Q: What is the target, and how does the starting design sit on it?

A: The target is a bacterial DUF86 domain-containing protein, and the binder has 81 residues. All structures and binding outcomes here are computed, not observed.

Target: MGFVCGCASVCCGRLCVSSRDWIHWVRDILEAIGDIQEYTQGLDPDTFASNKRTLHAVVYCLIVIGEAERHIPEDVKARHPDAPWHSMRGMRNFLVHEYPWVSPSVIWETATKNLPPLVEPLQRMIEAEA

Starting binder: GEPVSAEYLNSPREVEADGKTFVVFTSYEPKDEKTGTLRVFIYAADKDEDYPKRVEDYKIKKTEEEFDAVLKAAIEKAAAQ

The binder lays three strands across a mostly helical site. Its Phe25, Phe41 and Tyr43 gather around target Phe94, while the loop following its third strand reaches target Arg89, Arg92 and His97. Each design changes the binder and is compared with the template, the best design so far.

Q: E49S replaces a loop glutamate whose backbone hydrogen-bonds to target Asn93, and E66D shortens a helix residue with no steady contact. Would this design bind less well?

A: No, it is predicted to bind better, and becomes the template. Ser49 only grazes Asn93. Binder Asp50 now rests on Asn93 and Asn10 hydrogen-bonds to target Ser105, but Asp48 loses its salt bridge to target Arg70. These mixed shifts leave the gain unexplained.

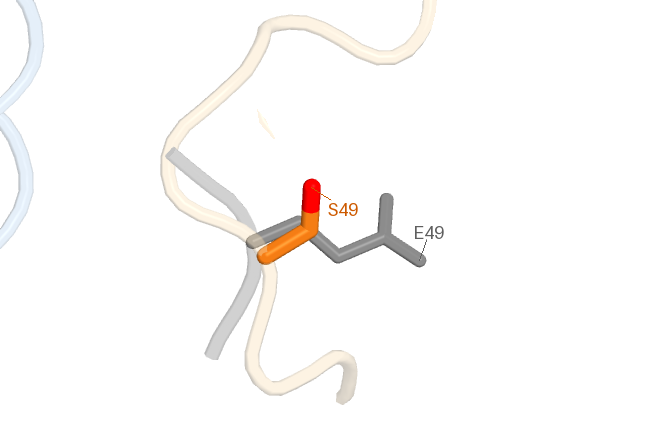
E49S, with no target residue near enough to draw; close-ups show old side chains gray, new ones orange and target residues blue. Dashes in these pictures mark polar contacts in a single prediction; the text counts only contacts that most of the models share.

Q: Loop residues Glu7 and Pro52 barely reach target Glu109 and Glu98, respectively. Do E7Y and P52Y leave binding intact?

A: No, predicted binding is badly impaired, with no reliable pose. The rings may be too bulky, or the loop may need proline's rigidity.

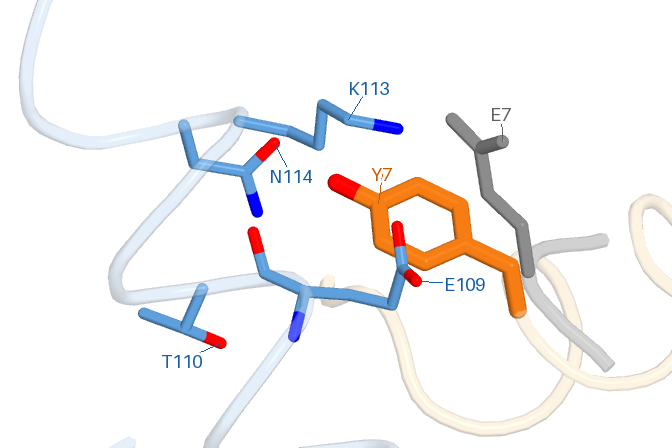
E7Y laid onto the earlier pose, near target Glu109, Thr110 and Lys113.

Q: Loop residue Asp48 forms a salt bridge with target Arg89, and Ser49 brushes Asn93. With D48S and S49Q, is the design expected to keep, gain or lose binding?

A: It is likely to lose a great deal, and cannot be placed confidently. Removing a negative charge beside the target's arginines may contribute.

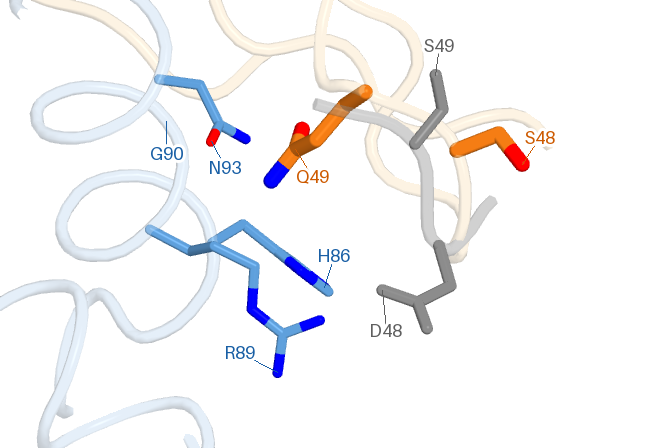
D48S and S49Q near target Arg89 and Asn93.

Q: On the strands, Glu14 lies against target His86, and Phe25 covers Gly90, Met91 and Phe94. Do E14I and F25I make a weaker binder?

A: Yes, far weaker in the prediction, with no dependable pose. Glycine's missing side chain leaves room that a ring probably fills better than isoleucine, though losing Glu14 could also matter.

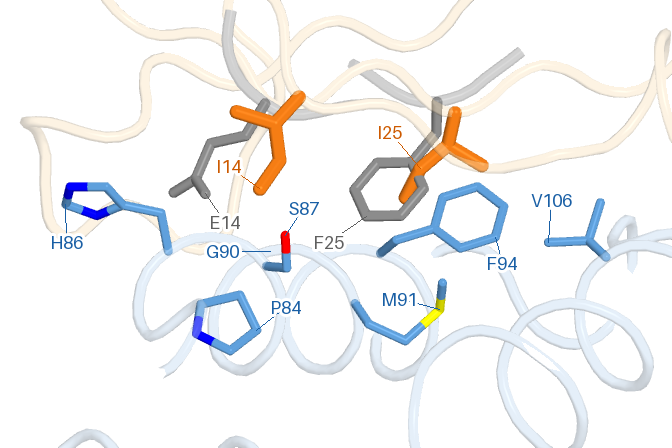
E14I and F25I near target His86, Gly90, Met91 and Phe94.

Q: On the strands, Pro12 skims target Met91, Thr110 and Asn114, and Thr21 skims His86. Are P12K and T21I beneficial, detrimental or neutral?

A: Beneficial, by prediction, and both carry forward. Lys12 lies against Met91 and hydrogen-bonds to Thr110 and Asn114, while Ile21 meets His86. Both larger side chains plausibly close gaps.

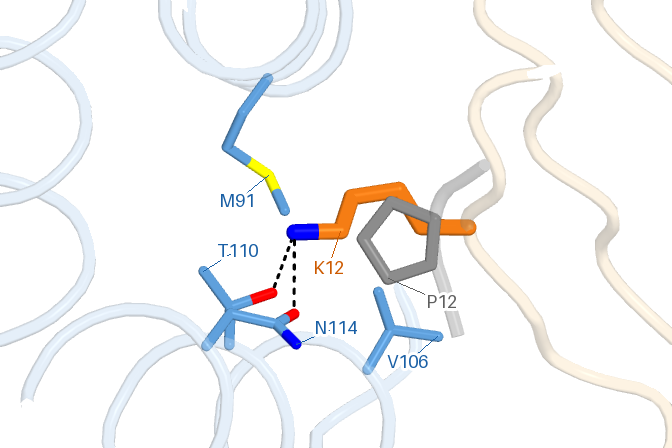
P12K beside target Met91, Thr110 and Asn114.

Q: K12M replaces that lysine, and D48E lengthens the aspartate paired with target Arg89. Would this design bind less well?

A: No, it is expected to bind better, and is the new template. Met12 keeps the Met91 contact without the hydrogen bonds, and Glu48 has no steady partner. Nonpolar packing may suit position 12, but the contacts alone do not explain the gain.

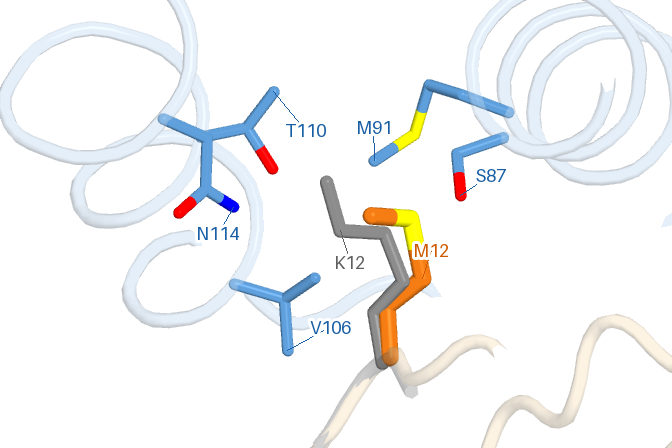
K12M beside target Ser87, Met91 and Thr110.

Q: Glu7 now rests on target Ser105, and Phe41, on the third strand, spans Phe94, Glu98 and Trp101. Do E7G and F41N leave binding intact?

A: No, modelled binding drops sharply. Gly7 only grazes Glu109, Asn41 retains just Phe94, and binder Ser27 stops packing against Trp101. A small polar side chain probably covers this aromatic patch poorly.

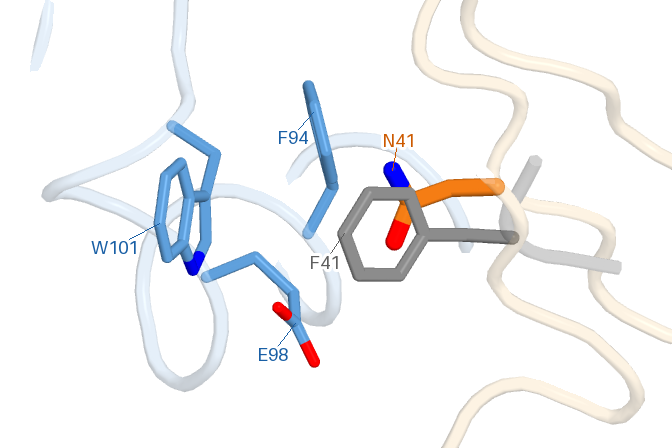
F41N facing target Phe94, Glu98 and Trp101.

Q: F41W enlarges the ring on that patch, and Y51L replaces a loop tyrosine lying on target His97. Is binding expected to hold, rise or fall?

A: It is likely to fall. Trp41 keeps all three partners and adds a hydrogen bond to Glu98, but Leu51 leaves His97, and Ser27's packing on Trp101 goes. Those losses may outweigh the new bond.

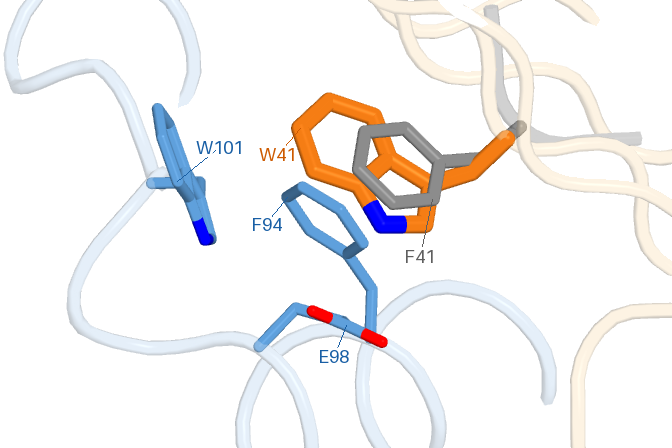
F41W facing target Phe94, Glu98 and Trp101.

Q: F41P replaces the same ring, and D50Y replaces a loop aspartate that pairs with target Arg92 and touches Asn93. Is this a weaker binder?

A: Yes, it is predicted to be much weaker, with no trustworthy pose. Proline tends to disrupt strands and tyrosine cannot form the salt bridge, so either could be responsible.

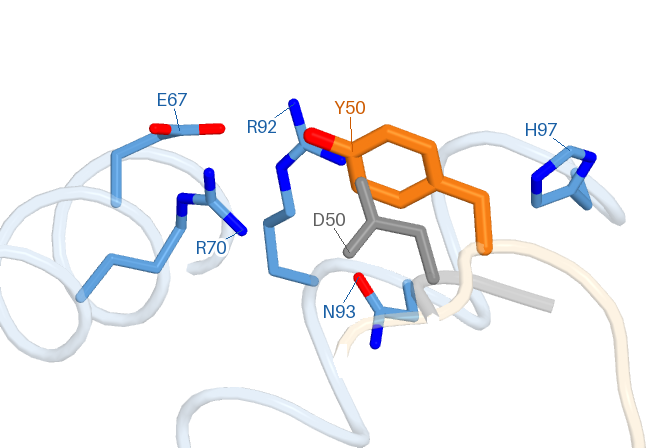
D50Y near target Arg92, Asn93 and His97.

Q: F41M and Y51V replace the rings on the target's Phe94 patch and His97. Which label fits: beneficial, detrimental or neutral?

A: Strongly detrimental, as modelled. Met41 still reaches Phe94, Glu98 and Trp101, while Val51 hardly touches His97. Flat rings may fit these surfaces better than flexible or branched chains.

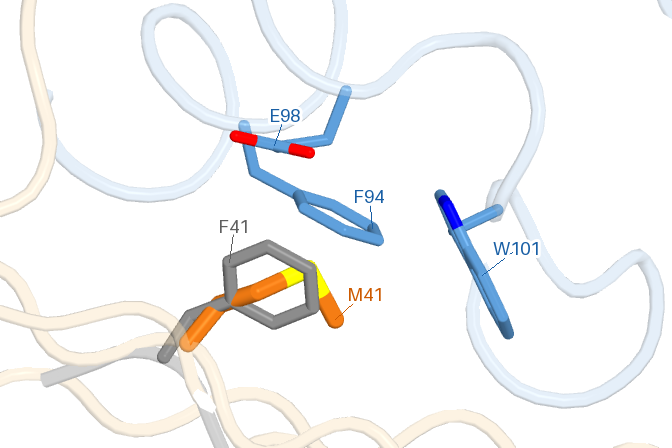
F41M facing target Phe94, Glu98 and Trp101.

Q: F25V shrinks the ring over target Gly90, Met91 and Phe94, and R39W replaces a strand arginine lying on Trp101. Would this design bind less well?

A: Yes, far less well by prediction, and no convincing pose emerges. Valine probably leaves a gap, and tryptophan gives up the positive charge that can favor an aromatic face.

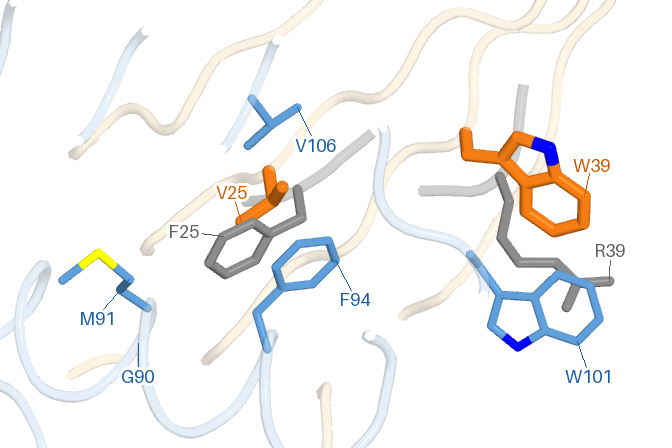
F25V and R39W near target Gly90, Phe94 and Trp101.

Q: Glu14 touches target His86 and hydrogen-bonds to Ser87, while Glu48 has no steady partner. Do E14D and E48D leave binding intact?

A: No, computed binding is impaired. Asp48 regains the Arg89 salt bridge, while Asp14 keeps Ser87 but loses His86. Reach at position 14 may matter more than that bridge.

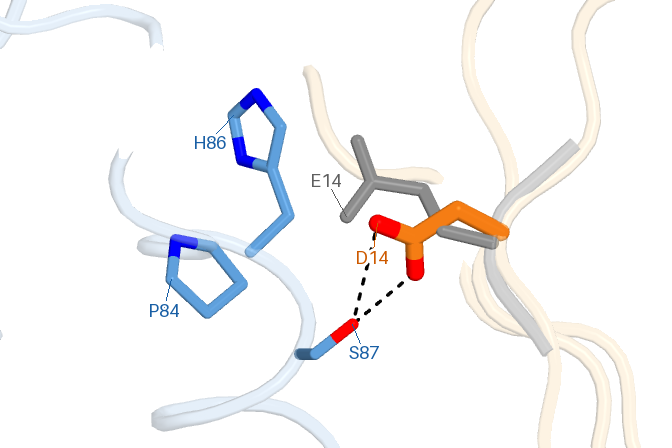
E14D beside target His86 and Ser87.

Q: Loop residue Lys47 barely reaches target Arg89, and helix residue Ile75 has no steady contact. Should K47F and I75V keep, gain or lose binding?

A: They are likely to gain binding, and both enter the template. Phe47 settles on His86, Arg89 and Gly90, while Val75 makes no steady contact. Binder Glu7 and Tyr51 gain hydrogen bonds to target Ser105 and His97, though Glu14 loses its bond to Ser87. Trading a positive charge near arginine for a ring plausibly helps.

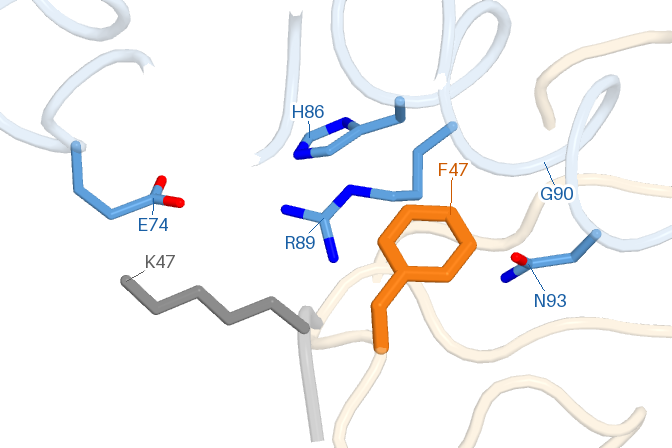
K47F beside target His86, Arg89 and Gly90.

Q: Glu14 now hydrogen-bonds to target His86, and strand residue Tyr43 lies on Asn93 and Phe94. Do E14R and Y43F weaken the binder?

A: Yes, greatly, in the prediction. Phe43 keeps both contacts, but Arg14 only brushes His86 and Ser87, and the bonds from Glu7 and Tyr51 disappear. Charge reversal is a plausible cause, although the missing hydroxyl may count too.

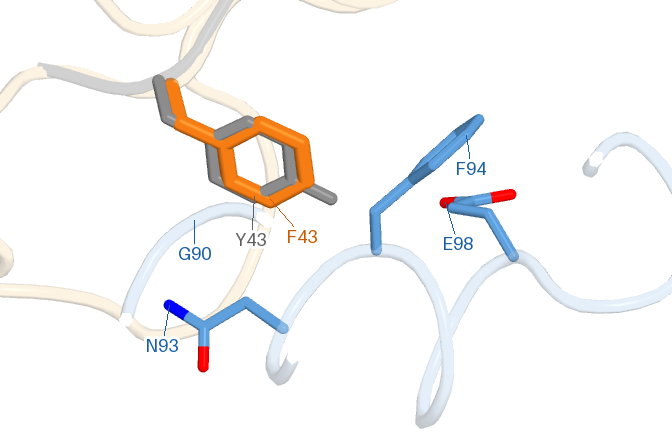
Y43F beside target Asn93 and Phe94.

Q: F25I replaces the ring over target Gly90, Met91 and Phe94, and Y51G removes the tyrosine bonded to His97. Beneficial, detrimental or neutral?

A: The prediction is severely detrimental. Ile25 retains only Phe94, and Gly51 has no steady contact. New hydrogen bonds from binder Glu14 and Asp50 apparently cannot make up for two lost rings.

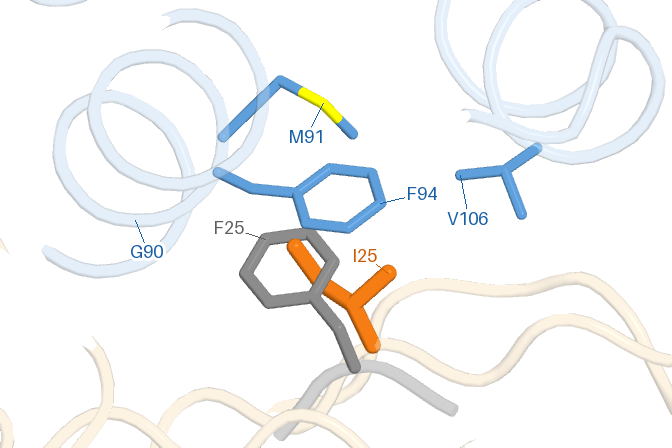
F25I facing target Gly90, Met91 and Phe94.

Q: Loop residue Asn10 touches target Ser103, and strand residue Val23 sits on His86 and Ser87. Would N10Q with V23A bind less well?

A: Yes, it is expected to bind far less well. Gln10 keeps Ser103, but Ala23 scarcely reaches the helix, and binder Ser27 loses its hydrogen bond to the backbone of target Trp101. A gap at position 23 may loosen the sheet's fit.

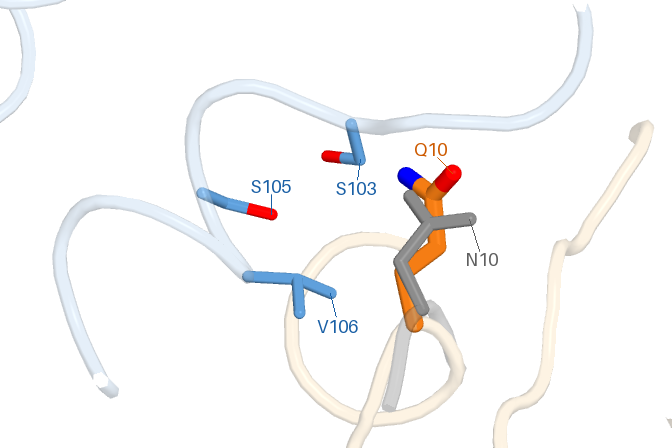
N10Q near target Ser103, Ser105 and Val106.

Q: Glu7 hydrogen-bonds to target Ser105, and Tyr43 lies on Asn93 and Phe94. Do E7Y and Y43K leave binding intact?

A: No, predicted binding suffers heavily, and the pose is uncertain. Lysine may be a poor substitute for a ring against Phe94, but E7Y could also contribute.

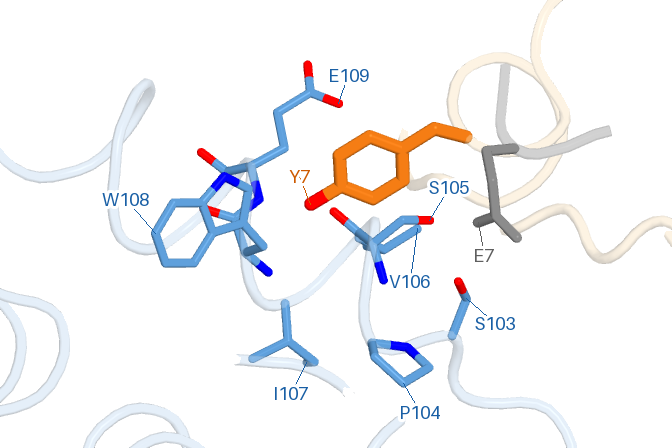
E7Y laid onto the earlier pose, near target Ser105 and Glu109.

Q: Strand residue Ser11 grazes target Val106, and Arg39 lies on Trp101. With S11V and R39M, is binding expected to hold, rise or fall?

A: It is likely to fall steeply. Val11 still only grazes Val106 and Met39 still touches Trp101, though Glu7 loses its bond to Ser105. The contacts explain little, but arginine's charge may matter against the tryptophan ring.

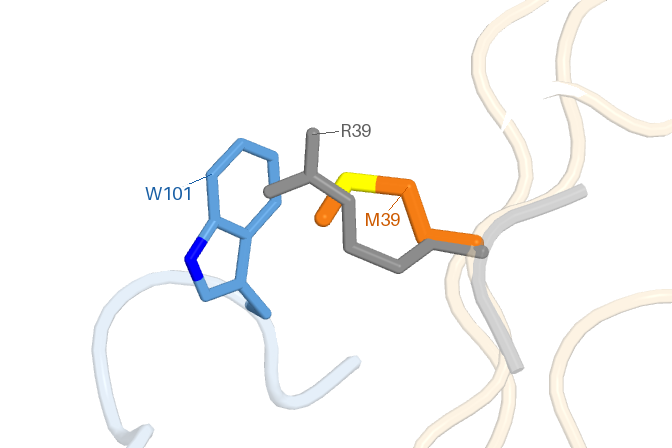
R39M beside target Trp101.

Q: A6P alters a loop residue with no steady contact, and F47K removes the ring on target His86, Arg89 and Gly90. Is this binder weaker?

A: Yes, it is predicted to be weaker. Neither new residue holds a contact, and the bonds from Glu7 and Tyr51 go. This supports a role for Phe47, without isolating it.

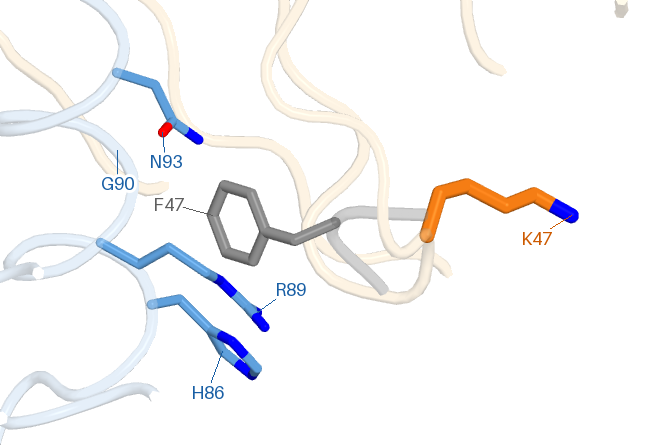
F47K near target His86, Arg89 and Gly90.

Q: Which design is best overall?

A: The one made with K47F and I75V, which also carries P12M, T21I, D48E, E49S and E66D. It has a confidently modelled interface and is predicted to bind far better than the start.

Final binder: GEPVSAEYLNSMREVEADGKIFVVFTSYEPKDEKTGTLRVFIYAADFESDYPKRVEDYKIKKTEEDFDAVLKAAVEKAAAQ

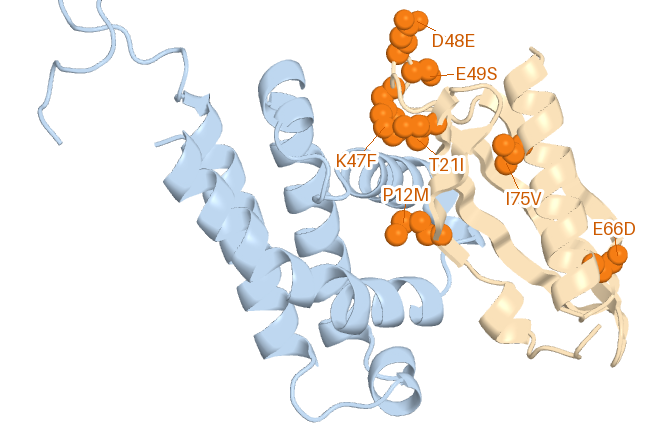
The final complex, with the target pale blue, the binder pale orange and side chains that differ from the start as orange spheres.

Q: What does this target want from a binder?

A: Changes come in pairs, so single positions are judged by inference. The predictions favor aromatic rings along the target's helix: binder Phe25 over Gly90 and Met91, Phe41 and Tyr43 around Phe94, Phe47 by Arg89, and Tyr51 on His97. They also favor nonpolar packing from Met12 on target Met91, and from Ile21 and Val23 on His86. Among charged residues, they favor keeping binder Glu14 by His86, Arg39 on Trp101 and Asp50 paired with Arg92.

They disfavor replacing those rings with small or flexible side chains, shrinking Val23, or shortening Glu14 or reversing its charge. An added hydrogen bond or salt bridge does not appear to repay lost packing.